Scientist: The target is a UspA domain-containing protein from Exiguobacterium, with this sequence: MGKVFLAADGSAHSKRALEKAIQLAKASDASIDIVHVVSAKESKEAALNSTGKIDLETKRQQMLQPLFDQIVAAGLEYEYIELRGEPDIELVKYANHQPYEYVVVGSRGLNTFQEFVLGSVSHKLAKRALAPVIIVK

The starting binder is a nanobody: QLQLVESGGGLVQAGGSMRLSCAASGFTDYLVIGWHRQAPGKQRELVAKIYLTVAFYDDSVKGRFTISRDNTKNTVYLQMNSLKVEDTAVYYCAADDLESESDDYYWGQGTQVTVSS

Predicted complex (target, then binder):
Amino acid sequence: MGKVFLAADGSAHSKRALEKAIQLAKASDASIDIVHVVSAKESKEAALNSTGKIDLETKRQQMLQPLFDQIVAAGLEYEYIELRGEPDIELVKYANHQPYEYVVVGSRGLNTFQEFVLGSVSHKLAKRALAPVIIVK
Amino acid sequence: QLQLVESGGGLVQAGGSMRLSCAASGFTDYLVIGWHRQAPGKQRELVAKIYLTVAFYDDSVKGRFTISRDNTKNTVYLQMNSLKVEDTAVYYCAADDLESESDDYYWGQGTQVTVSS
């Protein structure tokens, strides 16, 4: 059974990327590795503004749970992988640590208004991933 | 700075085998190291690359070429079997540091591989 890599950050681009990842996983009889990176800045900022690590994890669960539910509803297996570090570095390292059928990523992340420019994550994955990369608008 | 030195090229008859070596001045767990080739009048093209134990091959060489990595010698090898005249090219070692902000590859100087019929 093969695997499809999905980079997820809760953005609208990431949610549309999930729809494509589901399509590819069904066609390939594959499971989905849904991968989220918690940046050092994000972790520090949340810790300073919240009641602690448990609150941060609860907020991440609420953000990502609709994605997990959608995978299960599609009848697919998945694994959630949480990494820490710089998203564009850690996602590429993880995408390359084993052979994936596809690497699926949204064209931009949570913080972009630039319609014609790839985000740093999609740019780095397109350049550096070993597997075929599908960038979803 | 990372330095790459290719060796092992030369003349070989079609159907034969050859092993290229790429010695690096230092390996990290963040390096993707691979081989590209450039035939006369053609663009440089990827042949194979390896990260940790995961390898990628261009379709034209799958089943004939094997890339491997020896971290104790800081060396990447390209074993080329069942060589064809179409494999004639200058072969370049290249490295990409996945933790570098720069998108530029590190390149070796190249080694000539000539496959005669």

Numbering runs sequentially along each chain, without an antibody scheme. How does the nanobody sit?

Colleague: All the structures and outcomes here come from computation rather than measurement. The nanobody lies against two target helices and their adjoining loops. Its CDR3 runs along the target's basic K124, K127 and R128, with several backbone hydrogen bonds to R128. CDR2 covers the target's N96 through P99 and L130, while Y30 in CDR1 rests on the target's K93.

Scientist: The first trial is Y51E. The binder's Y51, in CDR2, lies against the target's K93 and N96. What happens?

Colleague: The calculation strongly disfavors it, and no reliable pose emerges. Glutamate could in principle pair with lysine, but it probably cannot replace the ring's broad surface.

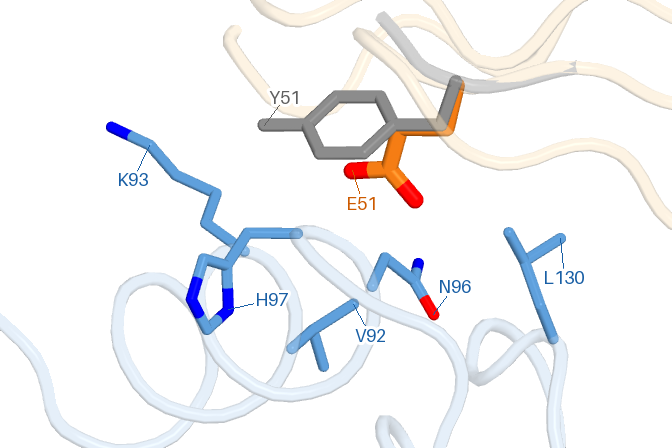
Y51E laid onto the earlier pose, with the old side chain gray, the new one orange, and target residues including K93 and N96 blue. Throughout, dashed lines are the polar contacts of just the one model drawn; the text counts only contacts that most of the models share.

Scientist: What about Y30W+V54Y? Y30 touches the target's K93, and V54 in CDR2 nestles against its H97, Q98, P99 and L130.

Colleague: That pair is expected to hurt badly. The nanobody has no dependable placement. Either larger side chain might crowd the interface, but their effects cannot be separated.

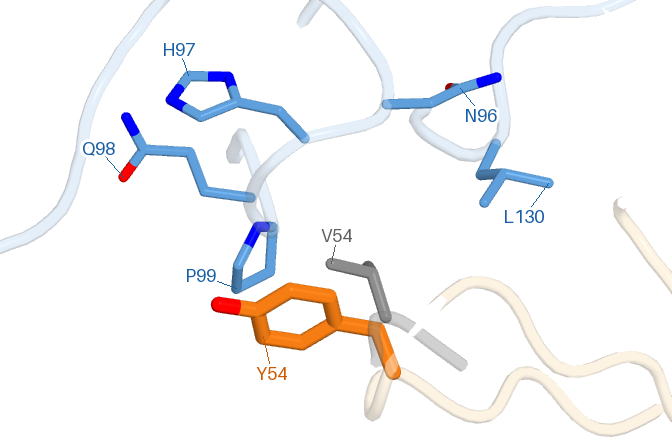
V54Y beside the target's H97, Q98, P99 and L130.

Scientist: F56R replaces a CDR2 phenylalanine that only grazes the target's L130. How does it fare?

Colleague: It is predicted to be advantageous and gives the best design so far. R56 lies against L130 and hydrogen-bonds to its backbone, so arginine's long stem and polar tip seem to suit this loop. Elsewhere, V54 loses the target's H97, and D103 loses a backbone hydrogen bond with the target's K127.

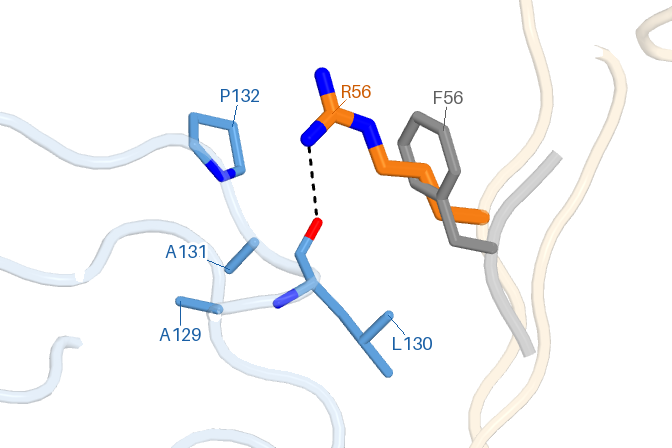
F56R with the target's A129, L130, A131 and P132.

Scientist: With R56 carried forward, what does L52S do? This CDR2 leucine leans on the target's H97.

Colleague: It is predicted to be very damaging, with no trustworthy pose. Serine is small and polar, so it may fail to cover the histidine or to support the shape of CDR2. L52 stays.

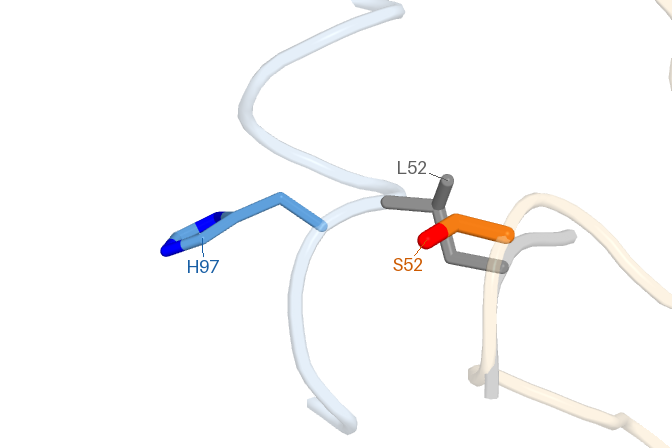
L52S next to the target's H97.

Scientist: In CDR3, E99 forms a salt bridge with the target's K93. What about E99R?

Colleague: Against the best design so far, it is disfavored by the calculation. No convincing pose is found. Trading an attraction for two neighboring positive charges may be the cost in this particular design.

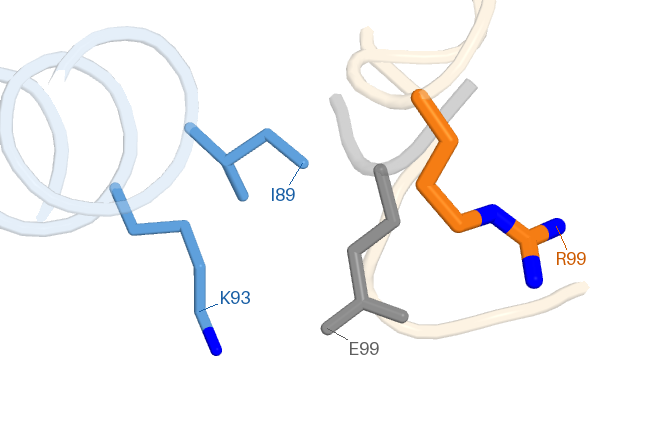
E99R with the target's I89 and K93.

Scientist: D96, also in CDR3, sits against the target's R128 and forms a salt bridge with it. How does D96Q compare?

Colleague: Expect it to hurt a great deal. The model cannot settle on a placement. Glutamine is longer and neutral, which suggests that a short, negative side chain matters beside this arginine.

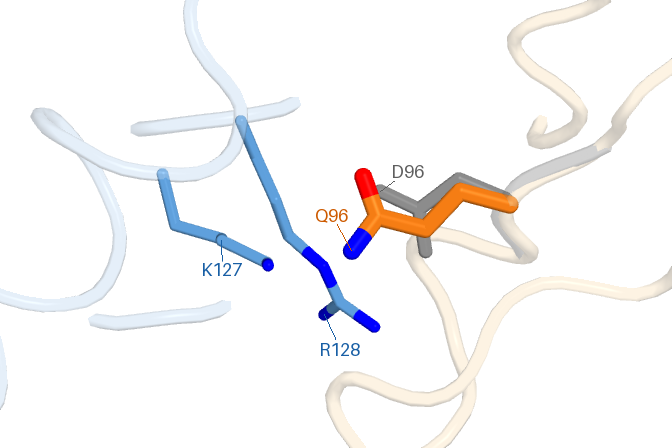
D96Q laid onto the earlier pose, with the target's K127 and R128.

Scientist: Next is V32I+Y105D. V32 in CDR1 brushes the target's N96 and L130, and Y105 in CDR3 just reaches its K127.

Colleague: The calculation favors the pair, and both edits join the best design so far. I32 rests on the target's R128, while D105 and D96 each gain a salt bridge to its K127. E99 now also lies against the target's K93 and D103 against its H123, though L52 leaves its H97. Better filling and better charge matching are both plausible, but neither edit is tested alone.

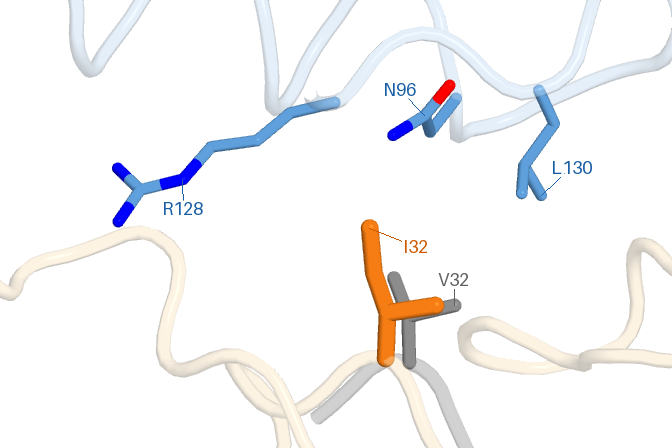
V32I among the target's N96, R128 and L130.

Scientist: On that design, E99 both lies against the target's K93 and forms a salt bridge with it. What does E99R do here?

Colleague: This time it is expected to help, and it is carried forward. R99 only skims the target's I89. Y30 shifts from the target's K93 to I89, L98 leaves K93, and S102 loses a backbone hydrogen bond with the target's R128. These contacts do not explain the gain, but the reversal shows that an edit's predicted effect can depend on the rest of the binder.

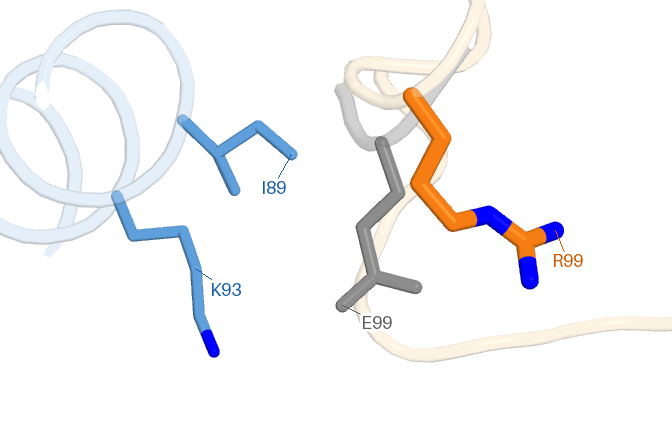
E99R near the target's I89 and K93.

Scientist: D29 in CDR1 has no lasting contact with the target. What about D29N?

Colleague: It is predicted to be tolerated, with essentially no change. Asparagine makes no consistent contact either, so the charge here appears dispensable. The best design so far keeps D29.

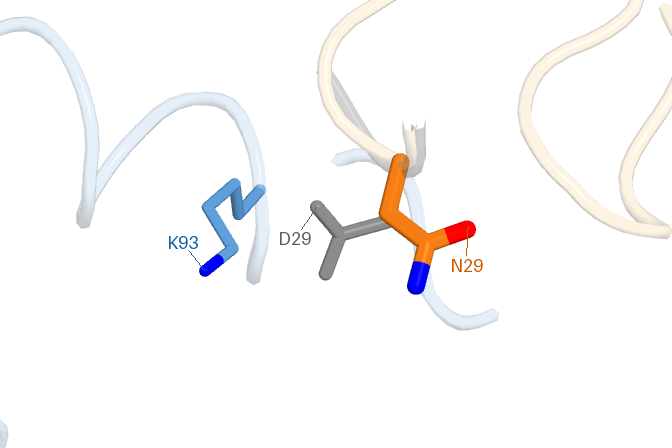
D29N with the target's K93.

Scientist: Y51V changes the tyrosine lying against the target's K93 and N96. How does valine do?

Colleague: It is heavily disfavored by the calculation and yields no reliable pose. Valine is hydrophobic but short and branched, and probably cannot span the surface the ring covers.

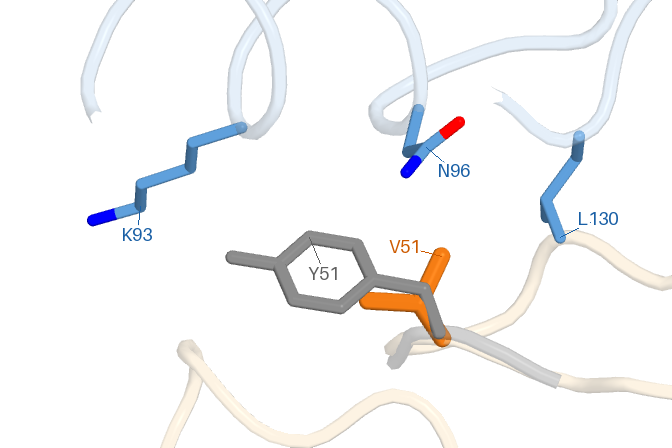
Y51V beside the target's K93, N96 and L130.

Scientist: And I32E+D97S? I32 rests on the target's R128, and D97 in CDR3 has a backbone hydrogen bond to the same arginine.

Colleague: Together they are predicted to be severely damaging, and the placement becomes uncertain. Glutamate may be costly to bury even near an arginine, or serine may alter the shape of CDR3. The trial cannot tell these apart.

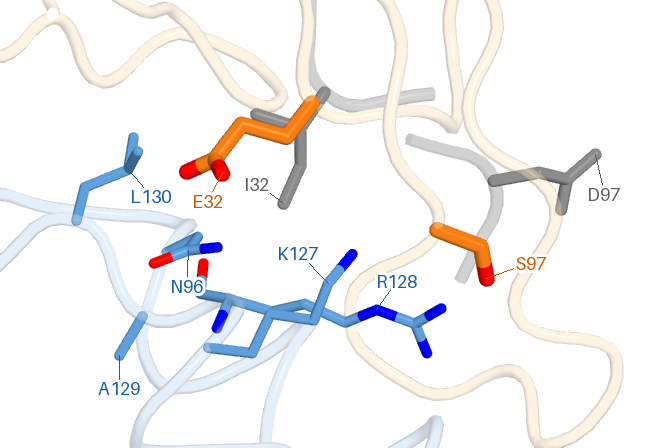
I32E+D97S laid onto the earlier pose, with target residues including N96, R128 and L130.

Scientist: D29Y puts a ring at the CDR1 position where aspartate makes no consistent contact. What is predicted?

Colleague: It is expected to hurt. Tyrosine finds no steady partner either, so the contacts offer no explanation. Since asparagine is tolerated, bulk or loop shape is a likelier cause than lost charge.

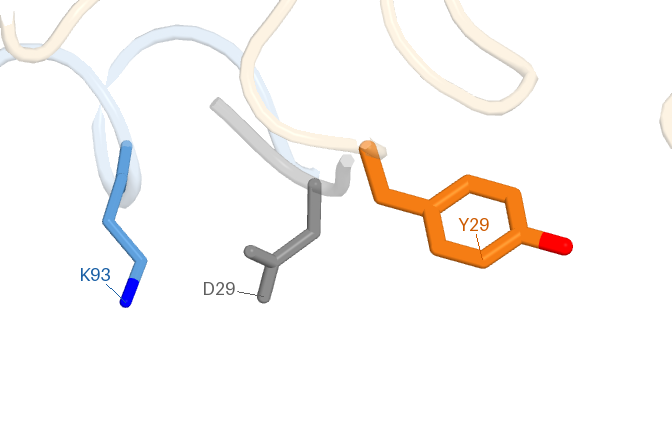
D29Y with the target's K93.

Scientist: S102 in CDR3 now only grazes the target's R128. What does S102Q do?

Colleague: The calculation neither favors nor disfavors it, so serine stays. Glutamine brushes the target's K127 and R128, apparently too lightly to matter.

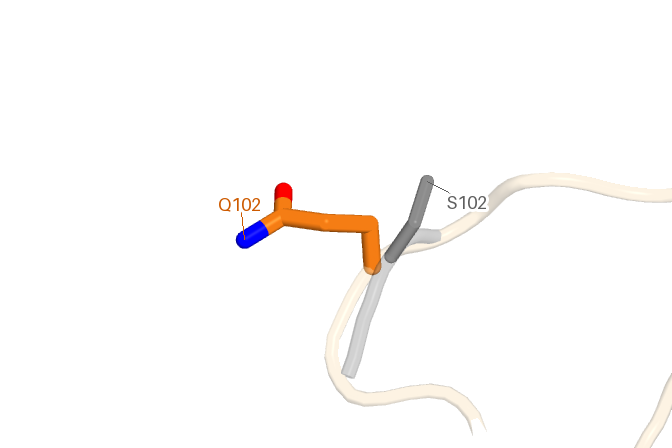
S102Q, with no target residue close enough to be drawn.

Scientist: Consider Y51R+D103G. Y51 covers the target's K93 and N96. D103 in CDR3 hydrogen-bonds to its H123 and has a backbone hydrogen bond with its K127.

Colleague: The combination is predicted to be highly damaging, leaving no credible pose. Arginine brings positive charge near K93, and glycine may loosen CDR3. The other Y51 edits make that position a suspect, though this trial does not isolate it.

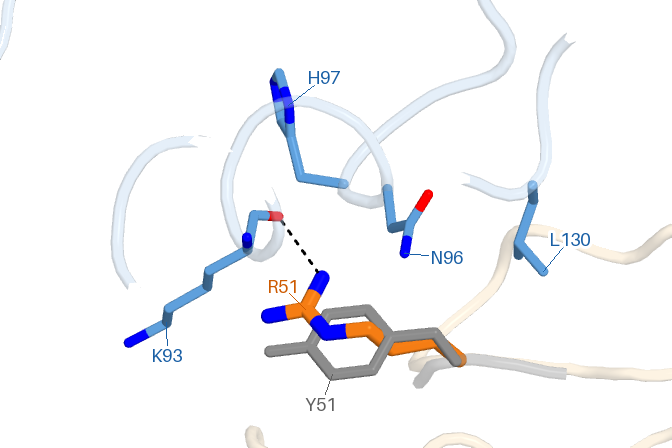
Y51R with the target's K93, N96, H97 and L130.

Scientist: What about V54I+L98Y? V54 meets the target's Q98, P99 and L130. The binder's L98, in CDR3, sits against the target's V92 and R128, with a backbone hydrogen bond to R128.

Colleague: The calculation disfavors this pair by a wide margin. The new tyrosine keeps leucine's contacts and adds the target's I89 and K93, but Y30 loses I89, and I54 does not hold the target's P99. The larger side chains may displace their neighbors, so touching more residues need not mean a better fit.

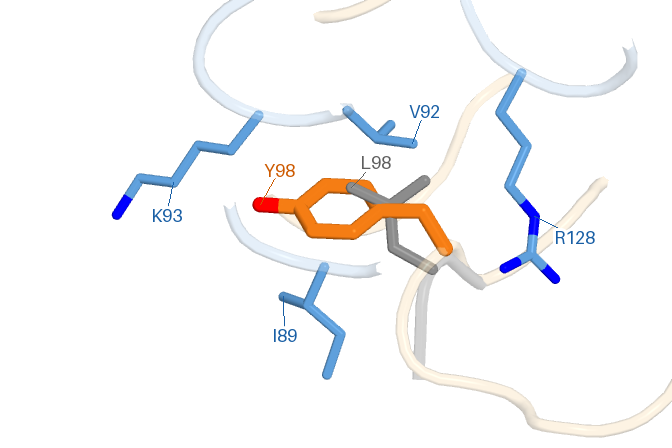
L98Y among the target's I89, V92, K93 and R128.

Scientist: In Y51Q+D96W, the tyrosine starts against the target's K93 and N96. The aspartate forms salt bridges with its K127 and R128 and lies against R128. How does that go?

Colleague: It is expected to hurt greatly. Q51 touches and hydrogen-bonds to N96 but leaves K93. W96 lies on the target's K124 and R128 without salt bridges. D97 and L98 lose their hold on R128, and the binder's positive K49 comes close to it. Although Y30 regains K93 and L52 regains the target's H97, the lost ring and the disruption around R128 could each outweigh that.

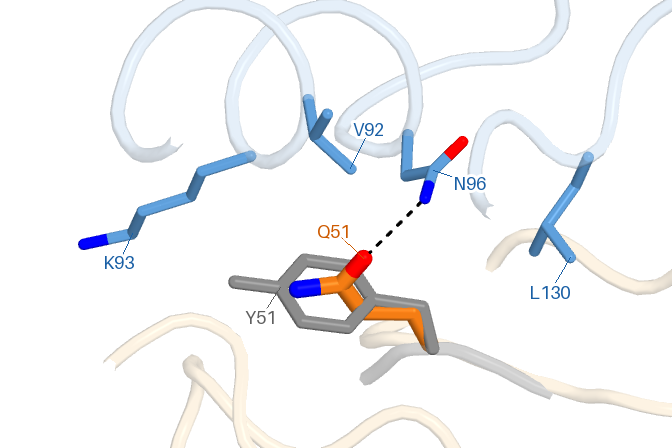
Y51Q with the target's V92, K93, N96 and L130.

Scientist: D103H changes the residue that hydrogen-bonds with the target's H123 and, through backbone, its K127. What follows?

Colleague: It is predicted to be tolerated, about level with the best design so far, which keeps D103. Histidine makes no lasting contact, but E101 gains a salt bridge to the target's K124, which may compensate.

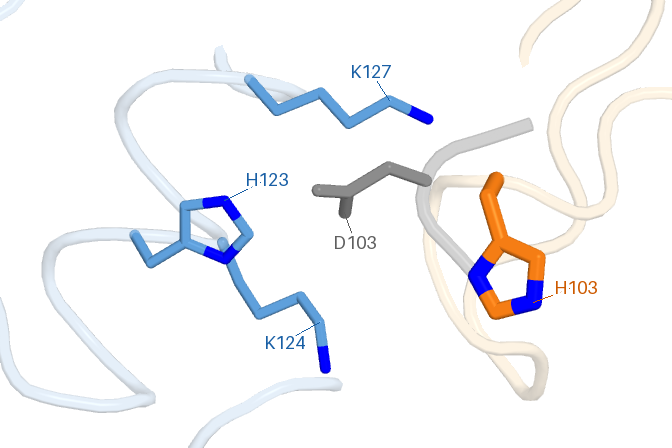
D103H with the target's H123, K124 and K127.

Scientist: And L98W+R99I? L98 sits against the target's V92 and R128, with its backbone hydrogen bond to R128, while R99 skims the target's I89.

Colleague: These are strongly disfavored by the calculation. W98 spreads over the target's I89, V92, K93 and R128, and I99 brushes I89 and K93. Y51 gains the target's L130, but Y30 loses I89, and binder positions 97, 98 and 100 lose their backbone hydrogen bonds to R128. The large ring may push CDR3 out of register, though R99I could contribute.

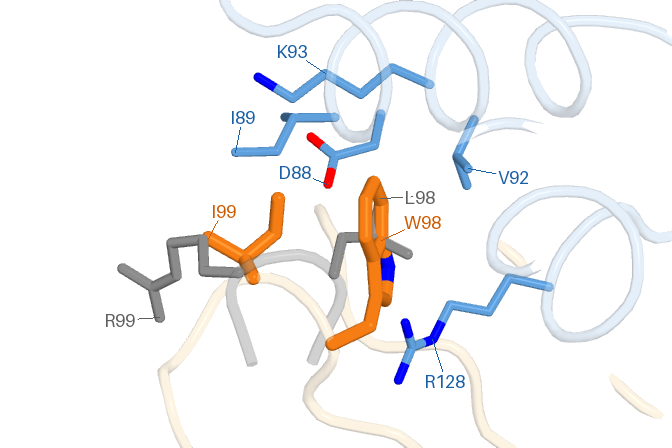
L98W+R99I with the target's D88, I89, V92, K93 and R128.

Scientist: Which design comes out best overall?

Colleague: The one carrying V32I+F56R+E99R+Y105D. The calculation strongly favors it over the start, with moderate confidence in its predicted interface. Its sequence is: QLQLVESGGGLVQAGGSMRLSCAASGFTDYLIIGWHRQAPGKQRELVAKIYLTVARYDDSVKGRFTISRDNTKNTVYLQMNSLKVEDTAVYYCAADDLRSESDDDYWGQGTQVTVSS

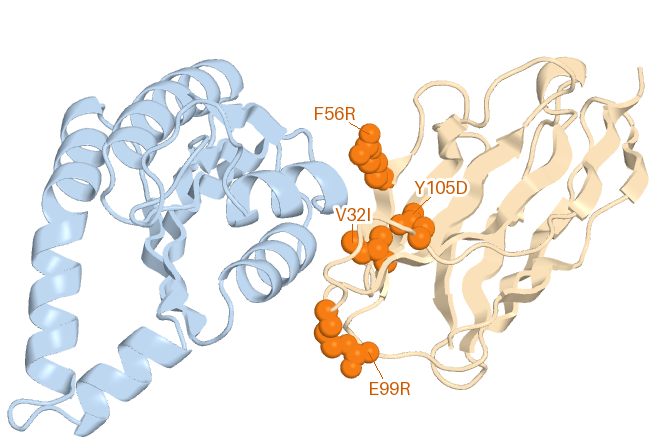
The final complex, with the target pale blue, the binder pale orange, and the side chains changed by V32I+F56R+E99R+Y105D as orange spheres.

Scientist: So what does this target want from a binder?

Colleague: The predictions favor an interface built around the target's K127 and R128. Short acidic side chains at binder positions 96 and 105 supply salt bridges, I32 and L98 give R128 aliphatic surfaces to rest on, and positions 97, 98 and 100 hold it through backbone hydrogen bonds. The support for I32 and D105 comes only as a pair.

In CDR2, they favor tyrosine at 51 against the target's K93 and N96, leucine over serine at 52, and arginine at 56 beside the target's L130, with a compact valine retained at 54. Arginine at 99 is favored only once I32 and D105 are present. Positions 102 and 103 allow some variation, and position 29 accepts asparagine more readily than tyrosine.

The predictions argue against removing the ring at 51 or the charge at 96. Larger side chains at 30, 54 and 98 also look best avoided, although that evidence comes entirely from combined edits.